# Designing a minibinder against bacterial ribosomal protein bS20

Target, small ribosomal subunit protein bS20: MPNHKSAIKRVRQNEKRRDNNRSNRSRLRTSIKKLRAALAGSNSAEESVTLLPETVSTIDKAVQKGVLHRNAAARYKSRLTTRVNQATAK

Starting binder, 87 residues: SEYAKVVAILDAVADIIHRNDREAILRALKARIERYKGSKDEAVRRAYEVIKMAYKMLEKGVEEEEVEDEVNSVIQDYWELVQEEAQ

Co-folded model of the target and the binder:
Amino acid sequence: MPNHKSAIKRVRQNEKRRDNNRSNRSRLRTSIKKLRAALAGSNSAEESVTLLPETVSTIDKAVQKGVLHRNAAARYKSRLTTRVNQATAK
Amino acid sequence: SEYAKVVAILDAVADIIHRNDREAILRALKARIERYKGSKDEAVRRAYEVIKMAYKMLEKGVEEEEVEDEVNSVIQDYWELVQEEAQ
Repeated sequence: MPNHKSAIKRVRQNEKRRDNNRSNRSRLRTSIKKLRAALAGSNSAEESVTLLPETVSTIDKAVQKGVLHRNAAARYKSRLTTRVNQATAK
Repeated sequence: SEYAKVVAILDAVADIIHRNDREAILRALKARIERYKGSKDEAVRRAYEVIKMAYKMLEKGVEEEEVEDEVNSVIQDYWELVQEEAQ
């Protein structure tokens, strides 16, 4: 059965907006992943302290762009900050 | 919207997991699983599946931080849908 393509899909600008949101979410995820990798590394204290402000800034910007729920952002920041503090405690 | 309701329920669930008290978390999640079981509300049913996933991960020994990350990821997916519907 051949696929039917309709003009209705062209009216849905939502696909473009969804792709933009996916890209913004990917940048957020990459930034968090970078900090987590630093926390797992052998030089975790120095590297993670340097990365934390950048990651927090990226998280806050994601909230402003609407790609991250405000409460989820607070939970991410809380756990990442705690892990950085633990990495520097000894 | 229906997606906004899913976000609200899962946001409360993520806050429970954030408490980082494993026994208290398991008790609270189990109570929510029993409360939502069999619901006809589609938003509650969607949240129920995520709560079961989170509970199962904790039972298997997955760390609370990782479980919370998974729930936050689902919240982010539904939040994106909330914003899409607003257009």

The site was a mostly helical, arginine-rich surface, including the target's R25, R36, R75, R79 and R83 and its loop from G66 to H69. The binder met it with helices 1 and 4. All structures and effects on binding described here were computed, not measured. Each variant was built on and compared with the reference, the best design up to that point.

## 1. N20S, E65R and E68L

The binder's loop residue N20 had no lasting target contact, while E65 and E68 formed salt bridges with the target's R83 and R79, respectively. Replacing all three was predicted to impair binding. Both bridges vanished, and the new arginine lay near the target's R36 and R83. Charge repulsion probably contributed, though no replacement was isolated.

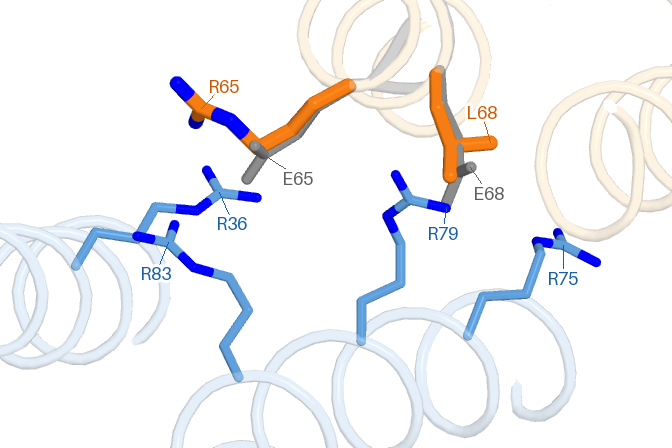
E65R and E68L near target R36, R75, R79 and R83, with the old binder overlaid on the new pose (old side chains gray, new orange, target blue). The close-ups each come from a single predicted structure, whose polar contacts are dashed; a bond that most other predictions lack is treated as absent in the text.

## 2. E65R, D69N and E84Q

These binder acids paired with the target's R83, R36 and R18, respectively. The variant was expected to reduce affinity. It yielded no reliable pose, so blaming the loss of negative charge opposite arginines is only an inference.

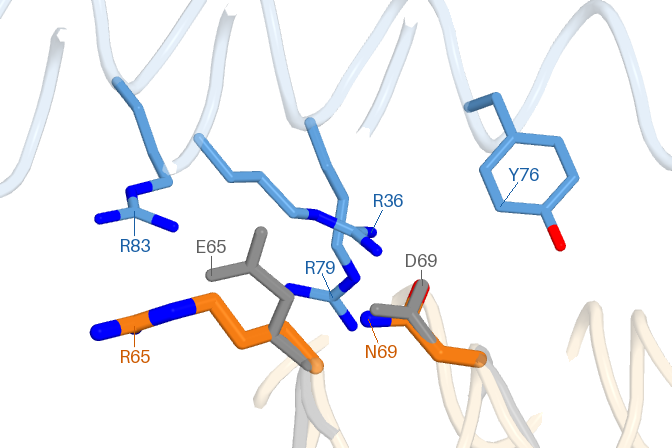
E65R and D69N, overlaid on the earlier pose, near target R36, Y76, R79 and R83.

## 3. S73E

In helix 4, the binder's S73 only grazed the target's Y76. Glutamate here was predicted to improve binding, and the variant became the reference. E73 formed salt bridges with the target's R25 and R29, plus a backbone hydrogen bond with R25. Its length and charge apparently engaged arginines that serine could not.

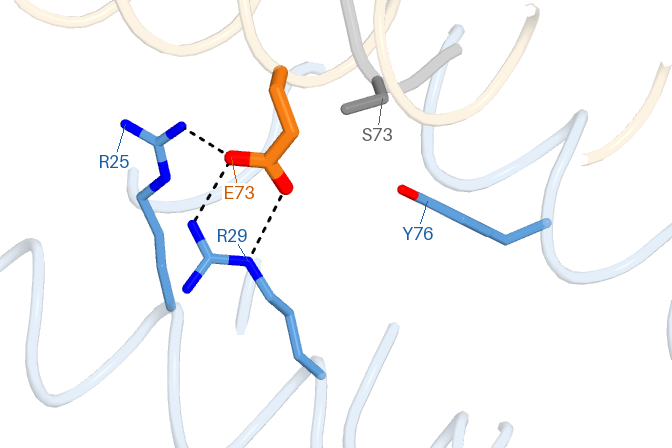
S73E with target R25, R29 and Y76.

## 4. A14Y, E68Y and Q83L

The binder's A14 rested against the target's R75, E68 against R75 and R79, and Q83 against G66. Together, the replacements were expected to reduce affinity sharply. No dependable pose emerged, though two bulky rings may have crowded the area around R75.

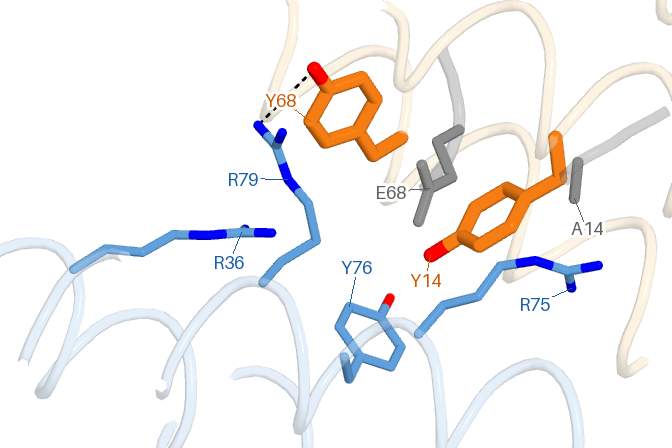
E68Y and A14Y with target R36, R75, Y76 and R79.

## 5. E64K

The binder's E64 made only marginal contact with the target's R79. Lysine was predicted to impair binding severely. It brought positive charge close to R79, and the binder's I17 lost its backbone hydrogen bond with that arginine. Repulsion seemed to matter even at the interface's edge.

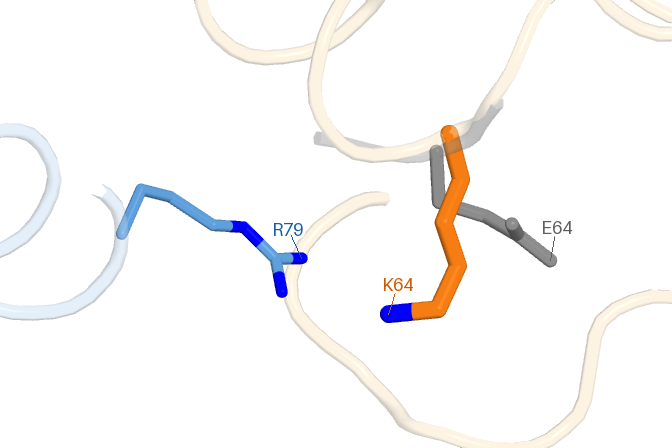
E64K beside target R79, with the old binder overlaid on the new pose.

## 6. E2D

Near the start of helix 1, the binder's E2 had no persistent target contact. Shortening it left expected affinity essentially unchanged. Aspartate found no partner either, and the loss of contacts between the binder's E84 and the target's R17 carried no evident cost.

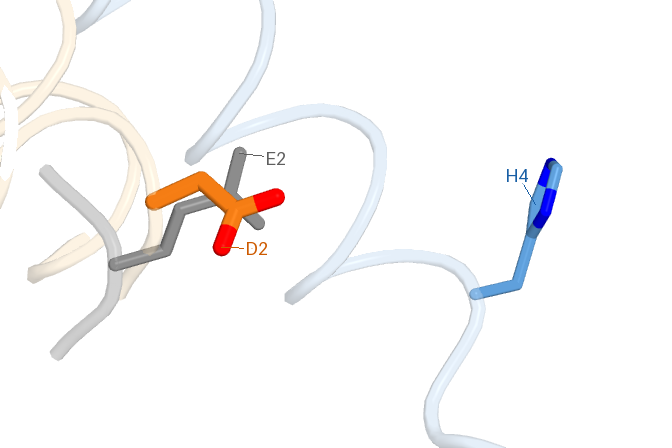
E2D with target H4.

## 7. Y3T

The binder's neighboring Y3 also lacked a steady partner. Predicted binding was about the same with threonine, which likewise stayed clear of the target. This end of the helix probably contributed little.

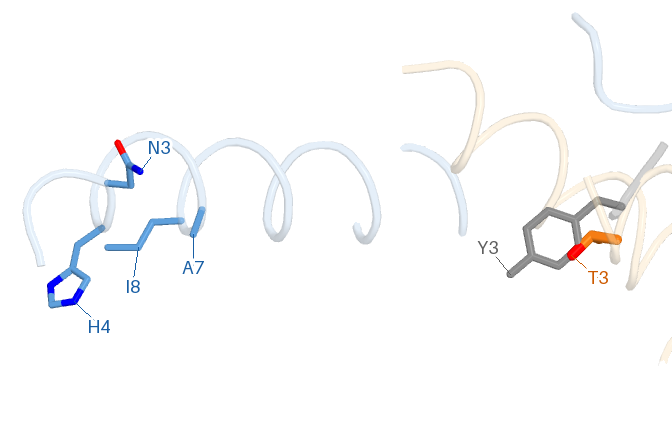
Y3T with target N3, H4, A7 and I8.

## 8. E80Q

The binder's E80 lay against the target's N21 and formed a salt bridge with R25. Glutamine was expected to enhance affinity and was carried forward. Q80 gave up the bridge but hydrogen-bonded to N21. With the binder's E73 and D77 already serving R25, an amide partner for N21 may have been worth more than another acid.

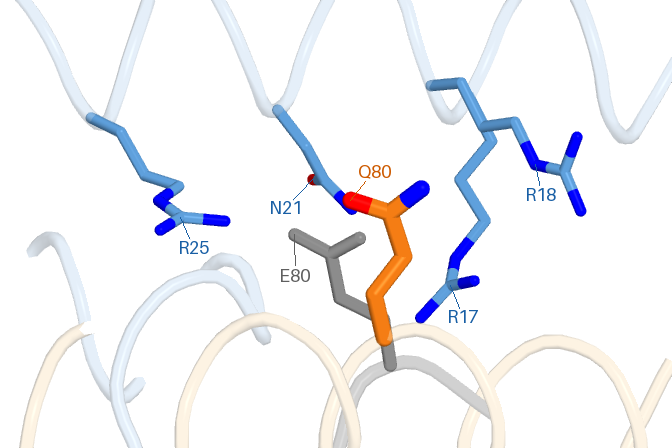
E80Q with target R17, R18, N21 and R25.

## 9. E65D

In the reference, the binder's E65 packed against the target's R36 and R79 and formed salt bridges with R36 and R83. A large drop in affinity was predicted for aspartate. It kept R79 and R83 but no longer reached R36. Since the charge was unchanged, side-chain length was the likely issue.

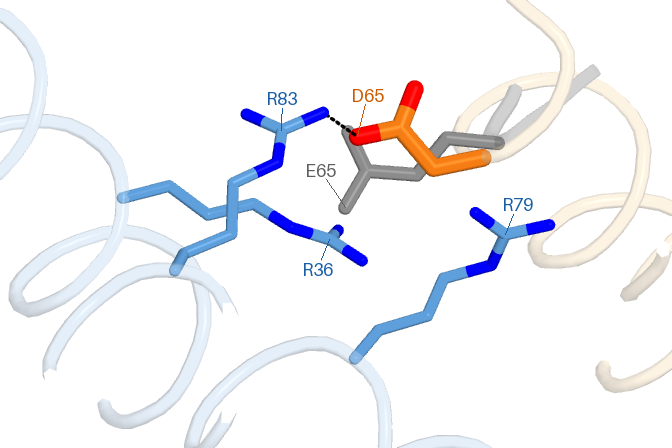
E65D with target R36, R79 and R83.

## 10. H18N

The binder's H18, in helix 1, sat against the target's R75 and R79 and hydrogen-bonded to S78. Asparagine was predicted to impair binding. It retained only the R75 contact, suggesting that the larger ring was needed to span all three.

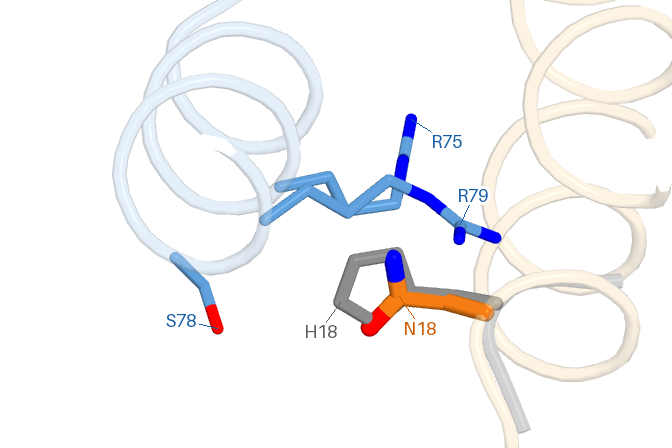
H18N with target R75, S78 and R79.

## 11. D11N, E65Q and W79Y

The binder's D11 hydrogen-bonded to the target's N71 and formed a salt bridge with R75. E65 paired with the target's R36 and R83, and W79 lay on H69. The combination was expected to enhance affinity, making it the new reference.

N11 hydrogen-bonded to R75, Q65 still packed against R36 and R79, and Y79 touched the target's L68 as well as H69. No single replacement could be credited, but the variant showed that the salt bridges at binder positions 11 and 65 were dispensable in this setting.

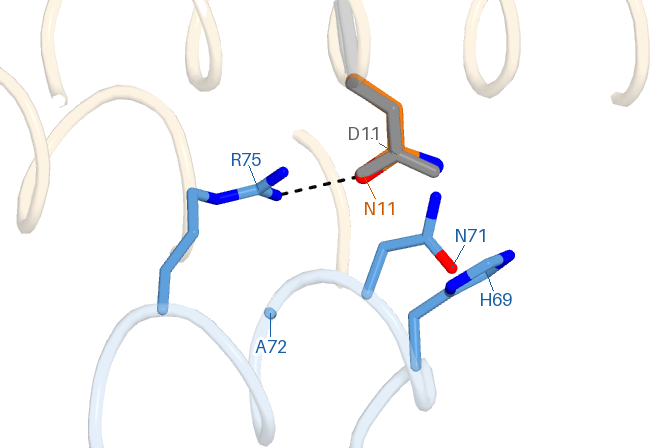
D11N with target H69, N71, A72 and R75.

## 12. E64R, Q65R and D69P

The binder's E64 skimmed the target's R79, Q65 lay against R36 and R79, and D69 paired with R36. This variant was predicted to impair binding greatly, and its pose was uncertain. The added arginines may have repelled the target's own, while proline could have distorted helix 4.

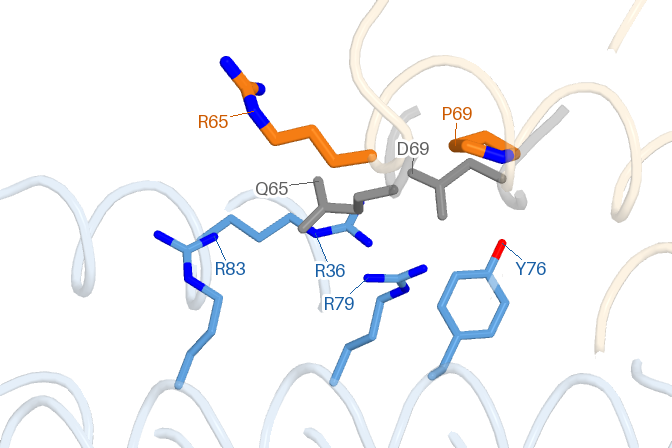
Q65R and D69P, overlaid on the earlier pose, near target R36, Y76, R79 and R83.

## 13. N72D

The binder's N72 packed against the target's A72 and Y76 and hydrogen-bonded to R75. Aspartate made no appreciable difference to expected affinity, so N72 stayed. A new salt bridge with R75 may have been offset by the lost Y76 contact.

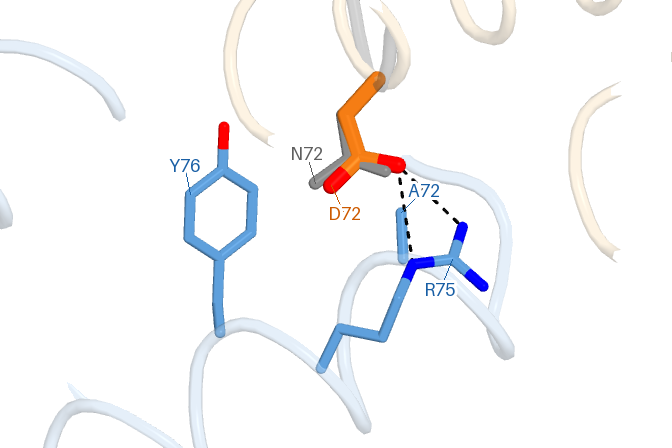
N72D with target A72, R75 and Y76.

## 14. N11H

The binder's N11 touched the target's N71 and made side-chain and backbone hydrogen bonds with R75. Histidine was expected to reduce affinity substantially. It hydrogen-bonded to the target's H69 and R75, but the backbone bond disappeared. The ring may have fitted poorly, although the contacts did not explain so large a decline.

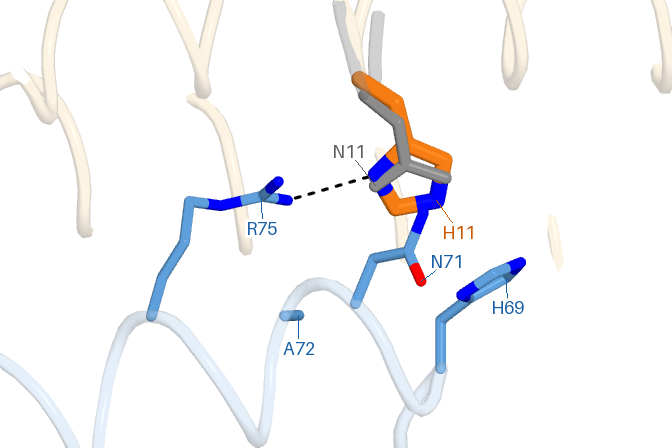
N11H with target H69, N71, A72 and R75.

## 15. E84V

Late in helix 4, the binder's E84 formed a salt bridge with the target's R18. With valine, predicted binding hardly moved, and the reference was kept. V84 had no steady contact, so this peripheral bridge probably added little.

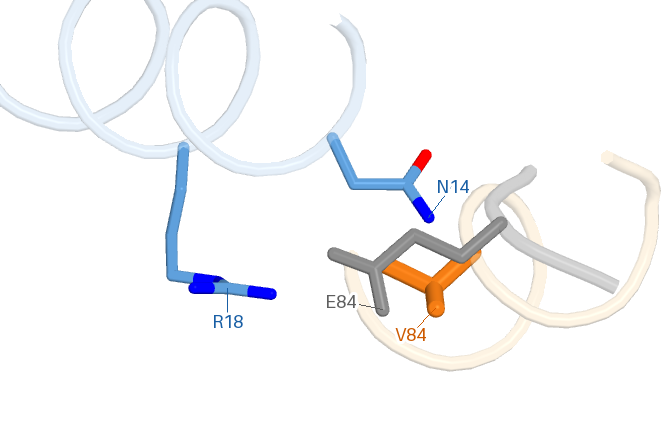
E84V with target N14 and R18.

## 16. N11E, A54L and Y79M

The binder's N11 engaged the target's N71 and R75, and Y79 covered L68 and H69, while A54 in helix 3 had no regular partner. A steep loss of affinity was predicted. E11 formed a salt bridge with R75 but left N71, and M79 lost L68. The binder's A14, I17 and H18 also shed contacts, so the longer glutamate may have displaced helix 1, though its effect was not isolated.

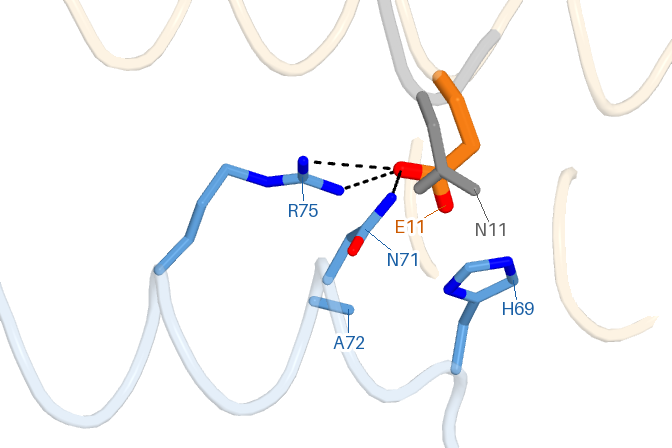
N11E with target H69, N71, A72 and R75.

## 17. H18D, Y79L and Q80E

The binder's H18 contacted the target's R75, S78 and R79, Y79 lay on L68 and H69, and Q80 bonded to N21. These replacements were predicted to impair binding markedly. D18 gained a salt bridge with R79 but lost S78, L79 lost L68, and E80 kept the N21 bond. The added charge apparently could not compensate for poorer packing.

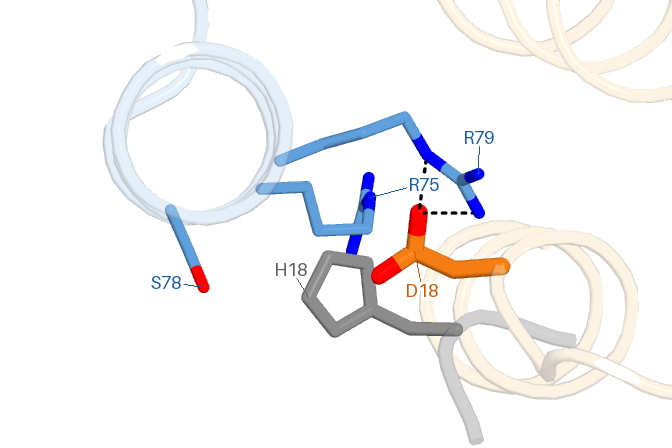
H18D with target R75, S78 and R79.

## 18. A14Q

The binder's small A14 nestled against the target's R75. Glutamine was expected to reduce affinity considerably. It still touched R75, but the binder's N11, I17 and H18 lost contacts with the target's N71, R79 and S78, respectively. The extra bulk probably shifted helix 1.

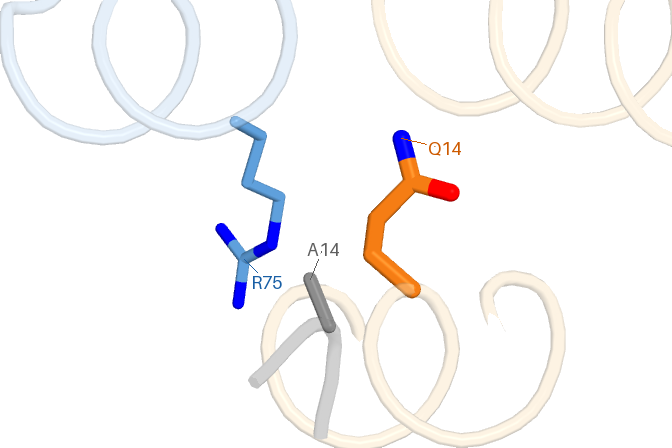
A14Q with target R75.

## The best design and what the target wants

Variant 11 was the best overall, carrying D11N, E65Q, S73E, W79Y and E80Q. Its interface was modelled with confidence, and it was predicted to bind far better than the starting design.

Final sequence: SEYAKVVAILNAVADIIHRNDREAILRALKARIERYKGSKDEAVRRAYEVIKMAYKMLEKGVEEQEVEDEVNEVIQDYYQLVQEEAQ

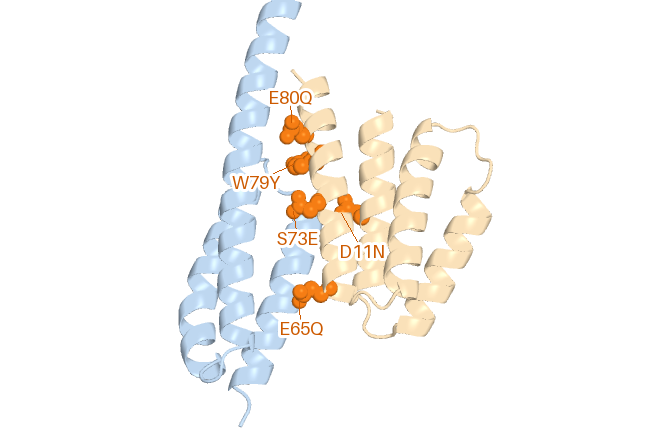
The whole final complex, with the target pale blue, the binder pale orange and side chains that differ from the start as orange spheres.

On binder helix 1, the predictions favored a close fit around the target's R75, S78 and R79: a short polar residue such as asparagine at 11, alanine at 14 and histidine at 18. Larger residues at 11 or 14, and smaller ones at 18, appeared only in variants expected to bind more weakly.

On binder helix 4, they favored glutamate at 73 for the target's R25 and R29, glutamine at 80 for N21, and glutamine or glutamate at 65, long enough to reach R36. The best design also kept acids at 68 and 69 opposite the target's R79 and R36, and an aromatic ring at 79 against the loop, though none was tested alone. Binder positions 2, 3, 72 and 84 tolerated the replacements tried.

Positive charge at binder positions 64 and 65 was consistently disfavored. Yet extra salt bridges did not guarantee better predicted binding, and on this basic surface side-chain size and reach appeared to matter as much as charge.